# Mutating a nanobody against bacterial ribonuclease P protein

The surface this nanobody covered is a patch of beta strands bearing leucine and isoleucine side chains, bordered by helices and loops rich in lysine. It belongs to the protein component of bacterial ribonuclease P, the enzyme that trims precursor tRNAs.

Target sequence: MLPRGNRLTSKRDFERVKQKGTLFNKGSIGLSVYNRGDQKPTRVGIIVSLKVSKKAVDRNKIKRMIRESIRRKLDSFKKGYDIVFLTKTSIIDKDSKSVDGNIANLLERGGLVEK

Starting nanobody: QVQLVESGGGLVQPGGSLRLSCAASGSNFDDIALGWYRQAPGKQRELVAHINVFDYPGYADSVKGRFTISRDNAKNTVYLQMNSLKPEDTAVYYCNEVYVKSLTSIPGVSPNPDSWGQGTQVTVSS

The predicted pose of the binder on its target:
Amino acid sequence: MLPRGNRLTSKRDFERVKQKGTLFNKGSIGLSVYNRGDQKPTRVGIIVSLKVSKKAVDRNKIKRMIRESIRRKLDSFKKGYDIVFLTKTSIIDKDSKSVDGNIANLLERGGLVEK
Amino acid sequence: QVQLVESGGGLVQPGGSLRLSCAASGSNFDDIALGWYRQAPGKQRELVAHINVFDYPGYADSVKGRFTISRDNAKNTVYLQMNSLKPEDTAVYYCNEVYVKSLTSIPGVSPNPDSWGQGTQVTVSS
């Protein structure tokens, strides 16, 4: 879904963002932001835990909803970050418009988007 | 601002179990990371367990494998299940916010260092 260069994929890189990234919250979504300090494309990971739903179809629907919101905003992203989106259990009840607004808020507060 | 009330303490024998409750009221429960701290007589207050809004828990080494923290957003409550209790666990247990900087690295100092409830006494004695 996202371009390959914008995907956070390795377990080590996910752990680095979780341990060293700065955490922001809005509504049912969190964002952890790690500054790599380089000029390579920003990479994005998404975690939807089993506590949100035991059904993979639900978790994948939520991941796709978040991924589509991010895809529409990629042209505005600053380079040089690894970021991970996280969800609270209440995300199961949110629609795509609410999620999109919360993602925009988090990207701004996290310093990821150009003005 | 969230208000926190601890309950569930008591007297138990070594090896026993207790479940502590931290009931929250206020508009921002979903946005705070919470922890259980304890203070024994003559000692400094220490963080023993914490849980963030994404349900990532953490534990002090002294309680790992024995204590389980959990979060129930429907009830605005955080629980501490304490099993295999030892005399060394005797303390007043407090619930408070934990410092939130990263998802998994929390330094253990409350952002509200002057805002503590009455706590709940846990006494483990034969």

Every structure and outcome here comes from computation, with no affinity measured. Residues are numbered sequentially along each chain, without an antibody numbering scheme. All mutations were in the nanobody, and each variant was built on and compared with the current lead, initially the starting design.

## Phe54Asp

Phe54Asp underperformed in silico by a wide margin. In CDR2, Phe54 had rested against the target's Leu23, Asn25, Ile29, Gly30, Leu86, Thr87 and Lys88. With aspartate, no reliable binding arrangement emerged. A small, charged side chain is probably a poor substitute for a ring on this largely nonpolar patch.

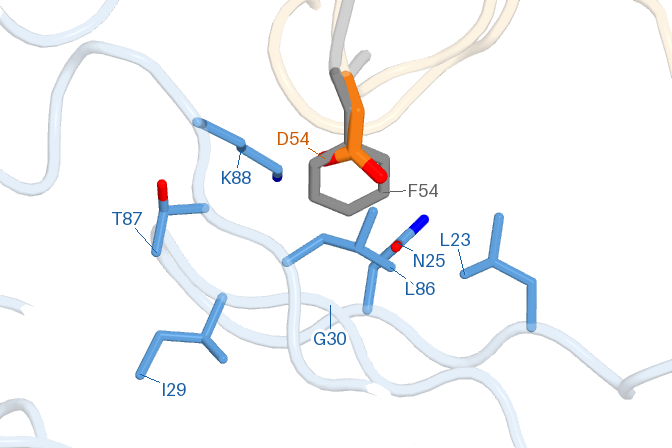
Phe54Asp is overlaid on the earlier pose, with the old side chain gray, the new one orange and target residues, including Leu23, Ile29 and Leu86, blue. Here and below, any dashes link polar atoms that lie close in one sampled model; only those that persist from model to model count as bonds in the text.

## Val53Trp/Tyr56Trp

The predicted effect of Val53Trp/Tyr56Trp was negative. Both CDR2 positions reached further: residue 53 added target Leu23 and Asn25 to its Lys88 contact, and residue 56 added Ile47 to Lys18 and Leu86. However, the nanobody's Phe54 lost target Leu23, and its Thr104 lost packing and a backbone hydrogen bond with target Lys18. The bulky rings may have displaced their neighbors.

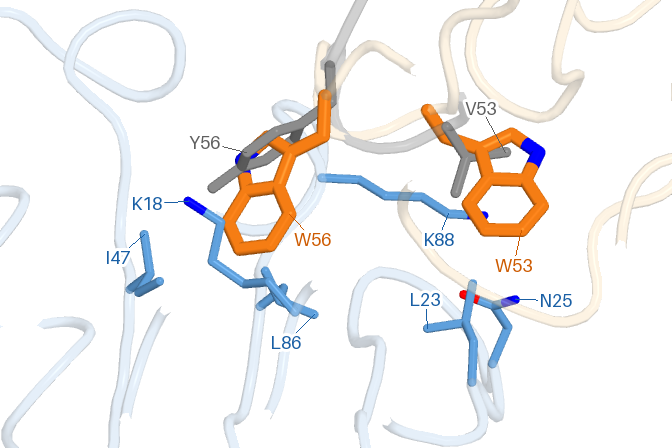
Val53Trp/Tyr56Trp is shown with target Lys18, Leu23, Asn25, Ile47, Leu86 and Lys88.

## Val53Tyr

Val53Tyr outperformed the starting design in silico and became the current lead. Valine had touched only target Lys88, whereas tyrosine also lay against Asn25, a contact the nanobody's Phe54 gave up. A ring with a polar tip plausibly suits this border between nonpolar and polar surface.

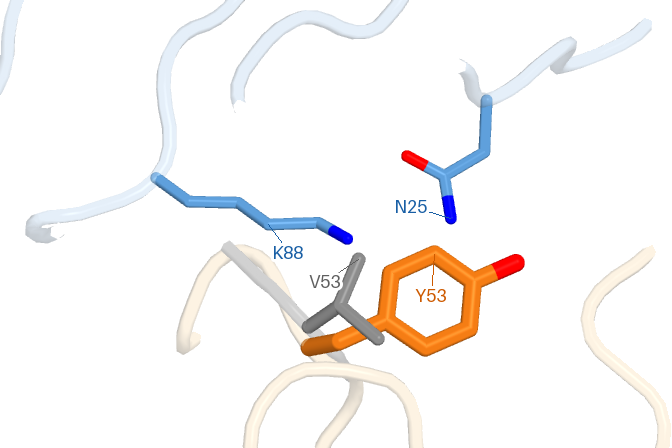
Val53Tyr appears beside target Asn25 and Lys88.

## Ser102Thr/Pro107Leu

Ser102Thr/Pro107Leu had a positive predicted effect, and both CDR3 mutations were carried forward. Threonine kept serine's hydrogen bond to the backbone of target Gln19 and added packing against Gln19 and Lys20. Residue 107 had no lasting target contact before or after. Threonine's extra methyl group is a tempting explanation, but neither mutation was tested alone.

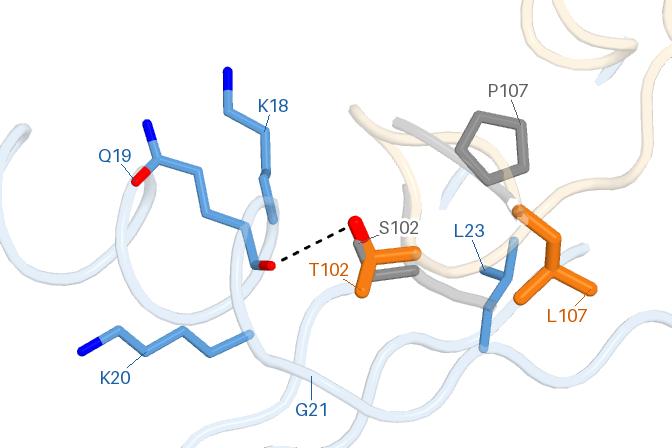
Ser102Thr/Pro107Leu is shown with target Lys18, Gln19, Lys20, Gly21 and Leu23.

## Leu103Trp/Thr104Gln

Leu103Trp/Thr104Gln underperformed the current lead in silico. In CDR3, Leu103 had packed against target Lys18 and Leu86 and formed a backbone-to-backbone hydrogen bond with Lys18. Tryptophan also reached target Val17, Ser32, Ile47 and Val84, while the backbone bond passed to Gln104.

Elsewhere, the nanobody's Tyr56 lost target Lys18, and its Arg71 and Thr102 lost hydrogen bonds to target Lys51 and Gln19, respectively. Fitting the larger side chains may have shifted the rest of the interface.

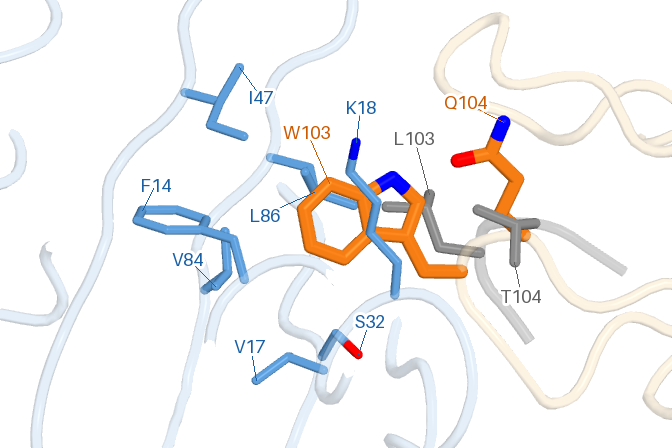
Leu103Trp/Thr104Gln is drawn among target residues including Val17, Lys18, Ile47 and Leu86.

## Pro57Ala

Pro57Ala left the prediction essentially unchanged and was not kept. Neither residue made steady contact with the target, and CDR2 apparently did not need proline's rigidity here.

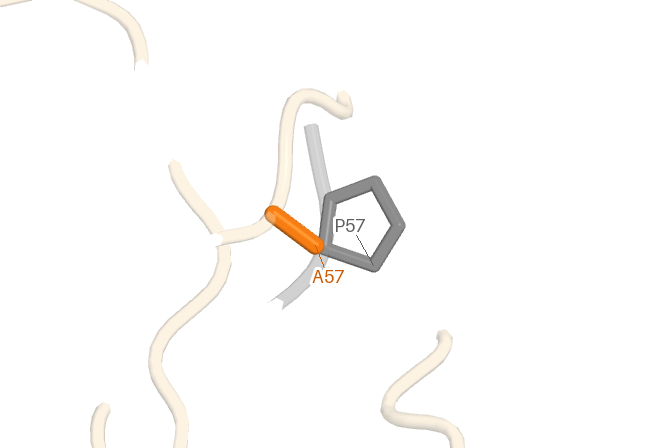
Pro57Ala is shown with no target residue near enough to draw.

## Thr102Pro/Leu103Phe

For Thr102Pro/Leu103Phe, the predicted effect was strongly negative. The original pair had engaged target Lys18, Gln19, Lys20 and Leu86, but the variant could not be placed with confidence. Proline removes a hydroxyl and constrains the backbone, while phenylalanine needs more room than leucine. Either could have disturbed CDR3.

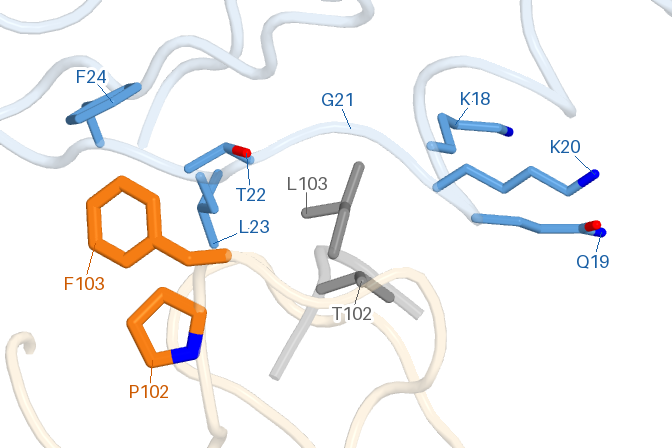
Thr102Pro/Leu103Phe is overlaid on the earlier pose beside the target stretch from Lys18 to Phe24.

## Phe54Gln/Leu103Tyr

Phe54Gln/Leu103Tyr underperformed heavily in silico, yielding no dependable model of the complex. Phe54 had covered the target's strands and Leu103 had met target Lys18, with both touching Leu86. Making both more polar probably weakened the hydrophobic center of the interface, though their separate effects are unknown.

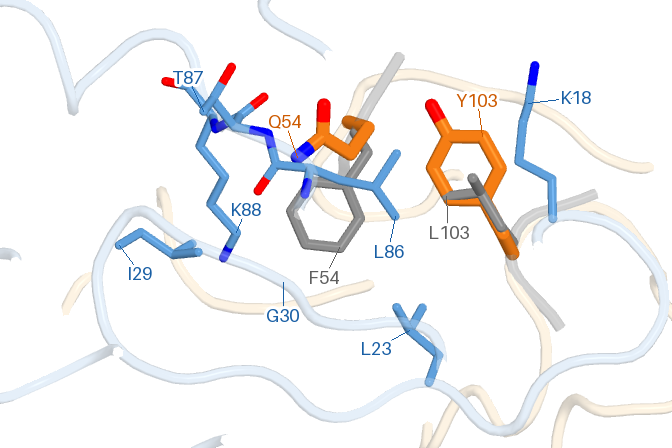
Phe54Gln/Leu103Tyr appears with target residues including Lys18, Leu23, Ile29 and Leu86.

## Asp30Phe

Asp30Phe had a negative predicted effect. In the current lead, this CDR1 aspartate lay against target Lys88 and hydrogen-bonded to Ser90. Phenylalanine only grazed Lys88 and Thr89. Its ring cannot replace that hydrogen bond and seems ill suited to this polar edge.

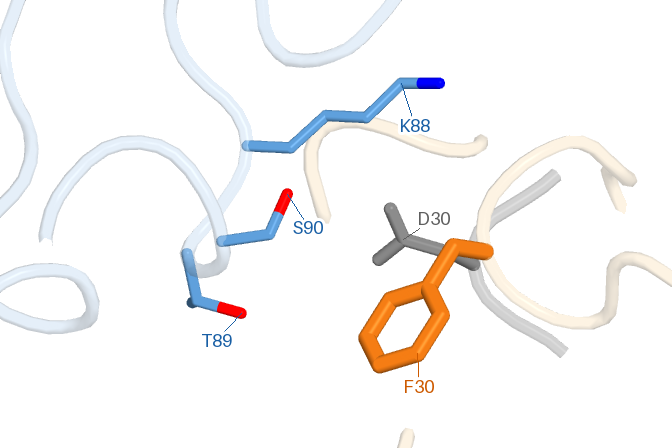
Asp30Phe is shown near target Lys88, Thr89 and Ser90.

## Phe54Tyr/Thr104Ile

Phe54Tyr/Thr104Ile came out about level with the current lead and was not adopted. Tyr54 preserved the ring's packing and added hydrogen bonds to target Asn25 and the backbone of Ile29 and Gly30. Ile104 kept threonine's contact with target Lys18, adding a backbone bond to it and packing against Gln19. Meanwhile, the nanobody's Thr102 lost its bond to target Gln19 and its contact with Lys20, so gains and losses may have canceled.

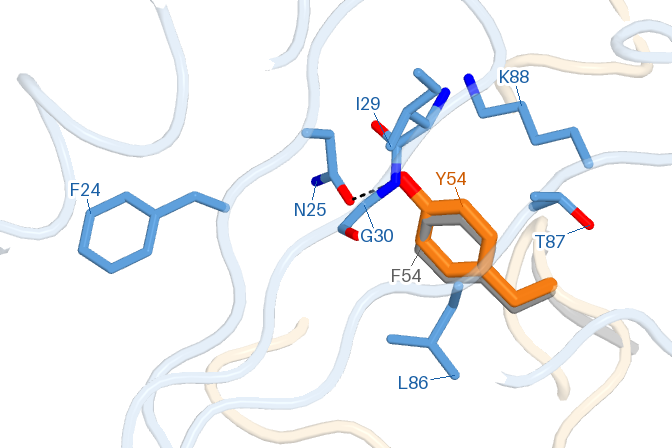
Phe54Tyr is drawn with target residues including Asn25, Ile29, Gly30 and Leu86.

## Tyr53Phe/Leu103Asn

The predicted effect of Tyr53Phe/Leu103Asn was large and negative. Residue 53 kept target Asn25 but lost Lys88. Asn103 still engaged target Lys18 and touched Leu23, but no longer reached Leu86. The hydrogen bond from nanobody Asn73 to target Thr89 also disappeared. Losing leucine's nonpolar packing is a plausible cause, although this pair did not isolate it.

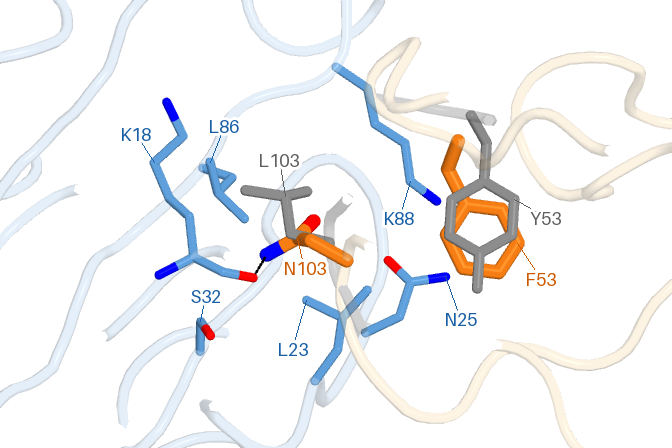
Tyr53Phe/Leu103Asn appears with target residues including Lys18, Asn25, Leu86 and Lys88.

## Tyr53Val/Ile106Pro

In silico, Tyr53Val/Ile106Pro underperformed. The restored valine touched only target Lys88, leaving Asn25 to the nanobody's Phe54. Residue 106 had no persistent target contact in either form. The cost could reflect the missing tyrosine, a proline-induced change in CDR3, or both.

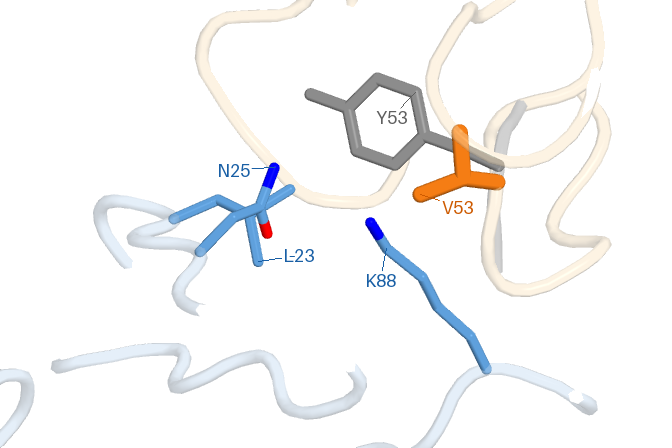
Tyr53Val is shown beside target Leu23, Asn25 and Lys88.

## Phe54Asn/Leu103Phe

Phe54Asn/Leu103Phe had a sharply negative predicted effect. Both original side chains had rested on target Leu86, and their replacements gave no trustworthy pose to inspect. The result fits a need for a ring at position 54, but Phe103 may also have contributed.

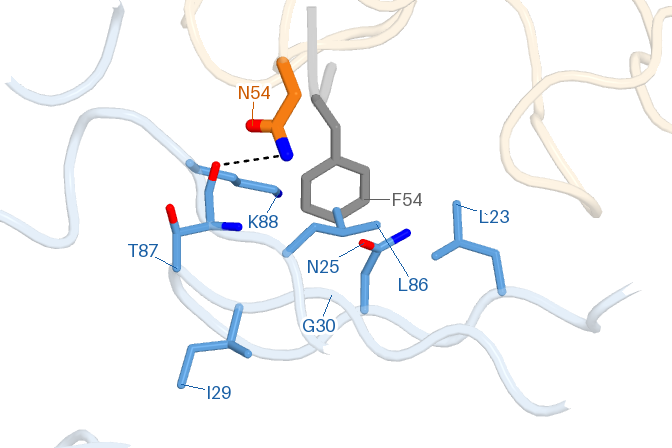
Phe54Asn is drawn with target residues including Leu23, Ile29, Leu86 and Lys88.

## Tyr53Asn

Tyr53Asn was roughly neutral in silico, and tyrosine stayed. Asparagine traded packing against target Asn25 and Lys88 for a hydrogen bond to Asn25, which the nanobody's Phe54 also touched again. A small polar residue could apparently stand in for the ring.

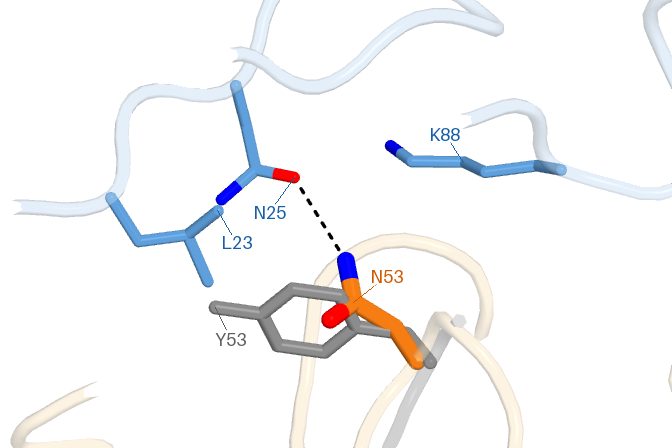
Tyr53Asn appears near target Leu23, Asn25 and Lys88.

## Phe54Tyr/Tyr56Trp

Phe54Tyr/Tyr56Trp underperformed the current lead in silico. Tyr54 again hydrogen-bonded to target Asn25, Ile29 and Gly30, and Trp56 again added target Ile47. Yet the nanobody's Asn73 and Thr102 lost their bonds to target Thr89 and Gln19, respectively. Both variants containing Trp56 fell behind, suggesting that it is too bulky, though it was never tried alone.

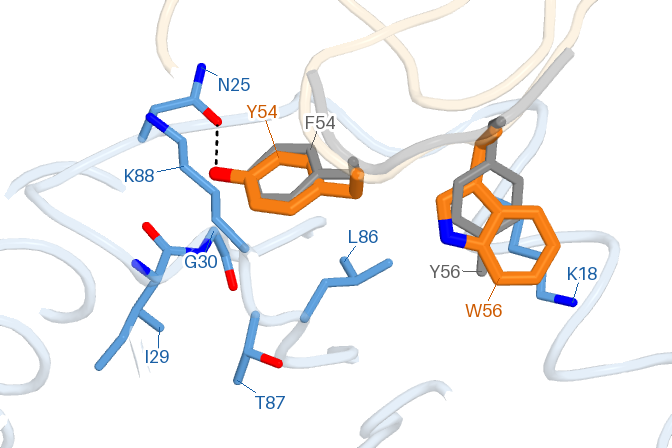
Phe54Tyr/Tyr56Trp is shown with target residues including Lys18, Asn25, Ile47 and Leu86.

## Tyr56Asp

With Tyr56Asp, the predicted effect was negative. Tyrosine had packed against target Lys18 and Leu86, whereas aspartate made only a salt bridge to Lys18. The nanobody's Thr102 also lost its bond to target Gln19 and its contact with Lys20. Pairing charges requires shedding some water, and the bridge probably did not repay the lost packing.

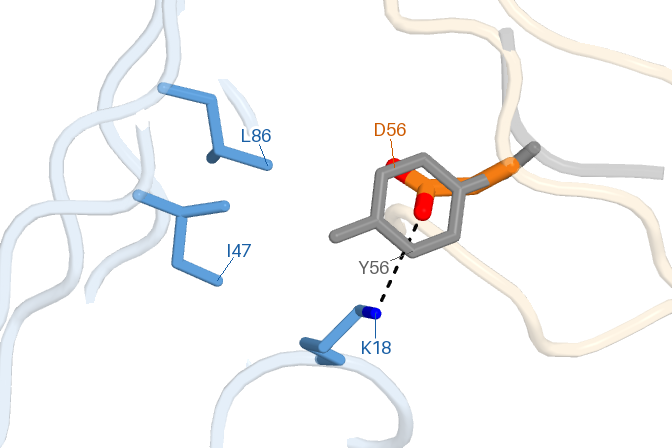
Tyr56Asp is drawn beside target Lys18, Ile47 and Leu86.

## Ala33Ser/Tyr53Val

Ala33Ser/Tyr53Val made little predicted difference and was not carried forward. Residue 33, in CDR1, had no steady target contact either way. Val53 again ceded target Asn25 to the nanobody's Phe54, and the bond from nanobody Asn73 to target Thr89 was lost. These contacts do not explain why undoing an earlier gain cost so little.

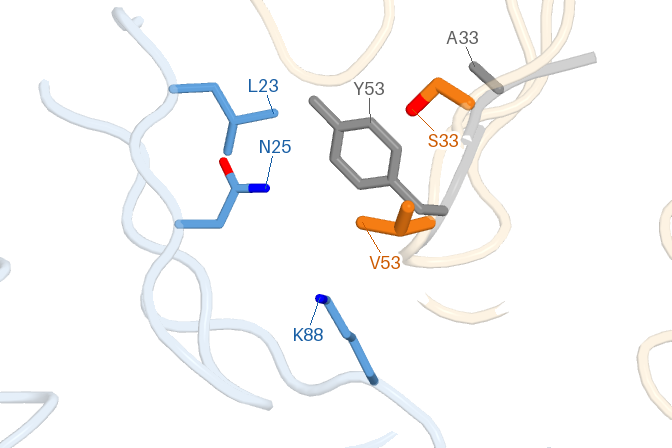
Ala33Ser/Tyr53Val appears with target Leu23, Asn25 and Lys88.

## Asp30Arg

Asp30Arg underperformed in silico. Arginine replaced aspartate's contacts with target Lys88 and Ser90 with a hydrogen bond to Thr89, while the nanobody's Asn73 lost its own bond to that threonine. A long, positive side chain may be unwelcome beside the target's lysine.

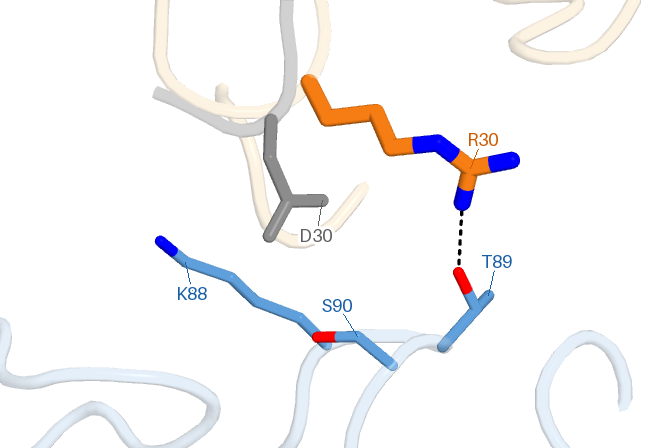
Asp30Arg is shown near target Lys88, Thr89 and Ser90.

## The resulting design

The best design carried Val53Tyr/Ser102Thr/Pro107Leu. It far outperformed the starting nanobody in silico, with moderate confidence in its predicted interface.

Final sequence: QVQLVESGGGLVQPGGSLRLSCAASGSNFDDIALGWYRQAPGKQRELVAHINYFDYPGYADSVKGRFTISRDNAKNTVYLQMNSLKPEDTAVYYCNEVYVKTLTSILGVSPNPDSWGQGTQVTVSS

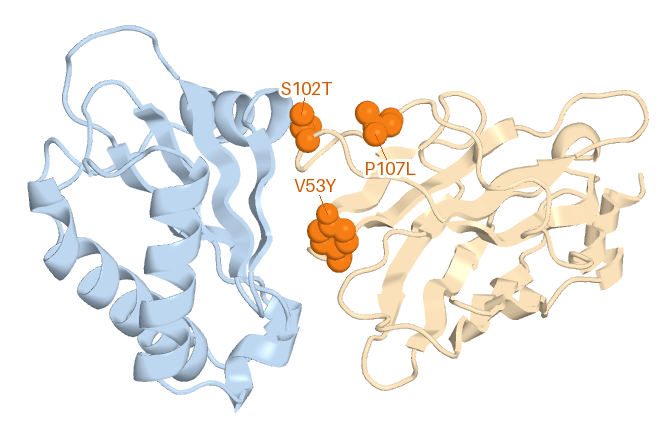
The whole complex is shown with the target pale blue, the nanobody pale orange and the Val53Tyr/Ser102Thr/Pro107Leu side chains as orange spheres.

## What this target wants from a binder

The predictions favored a hydrophobic center formed by nanobody positions 54, 56 and 103 around target Leu86. Position 54 called for an aromatic ring: tyrosine appeared tolerable in place of phenylalanine, while every variant with aspartate, asparagine or glutamine there lost its reliable pose. Tyrosine was preferred at 56 and leucine at 103, although 103 was only changed alongside other positions.

Around that center, the models favored polar partners. Aspartate at nanobody position 30 beat both phenylalanine and arginine, and the nanobody's Asp31 and Asp55, never mutated, formed salt bridges with target Lys88 and Lys51, respectively. Tyrosine helped at 53, though asparagine did about as well. Threonine at 102, against target Gln19 and Lys20, was favored together with leucine at 107.

The predictions argued against trading central packing for polar contacts, and against adding bulk simply to touch more surface. Every variant that introduced tryptophan reached new target residues, lost contacts elsewhere and underperformed in silico.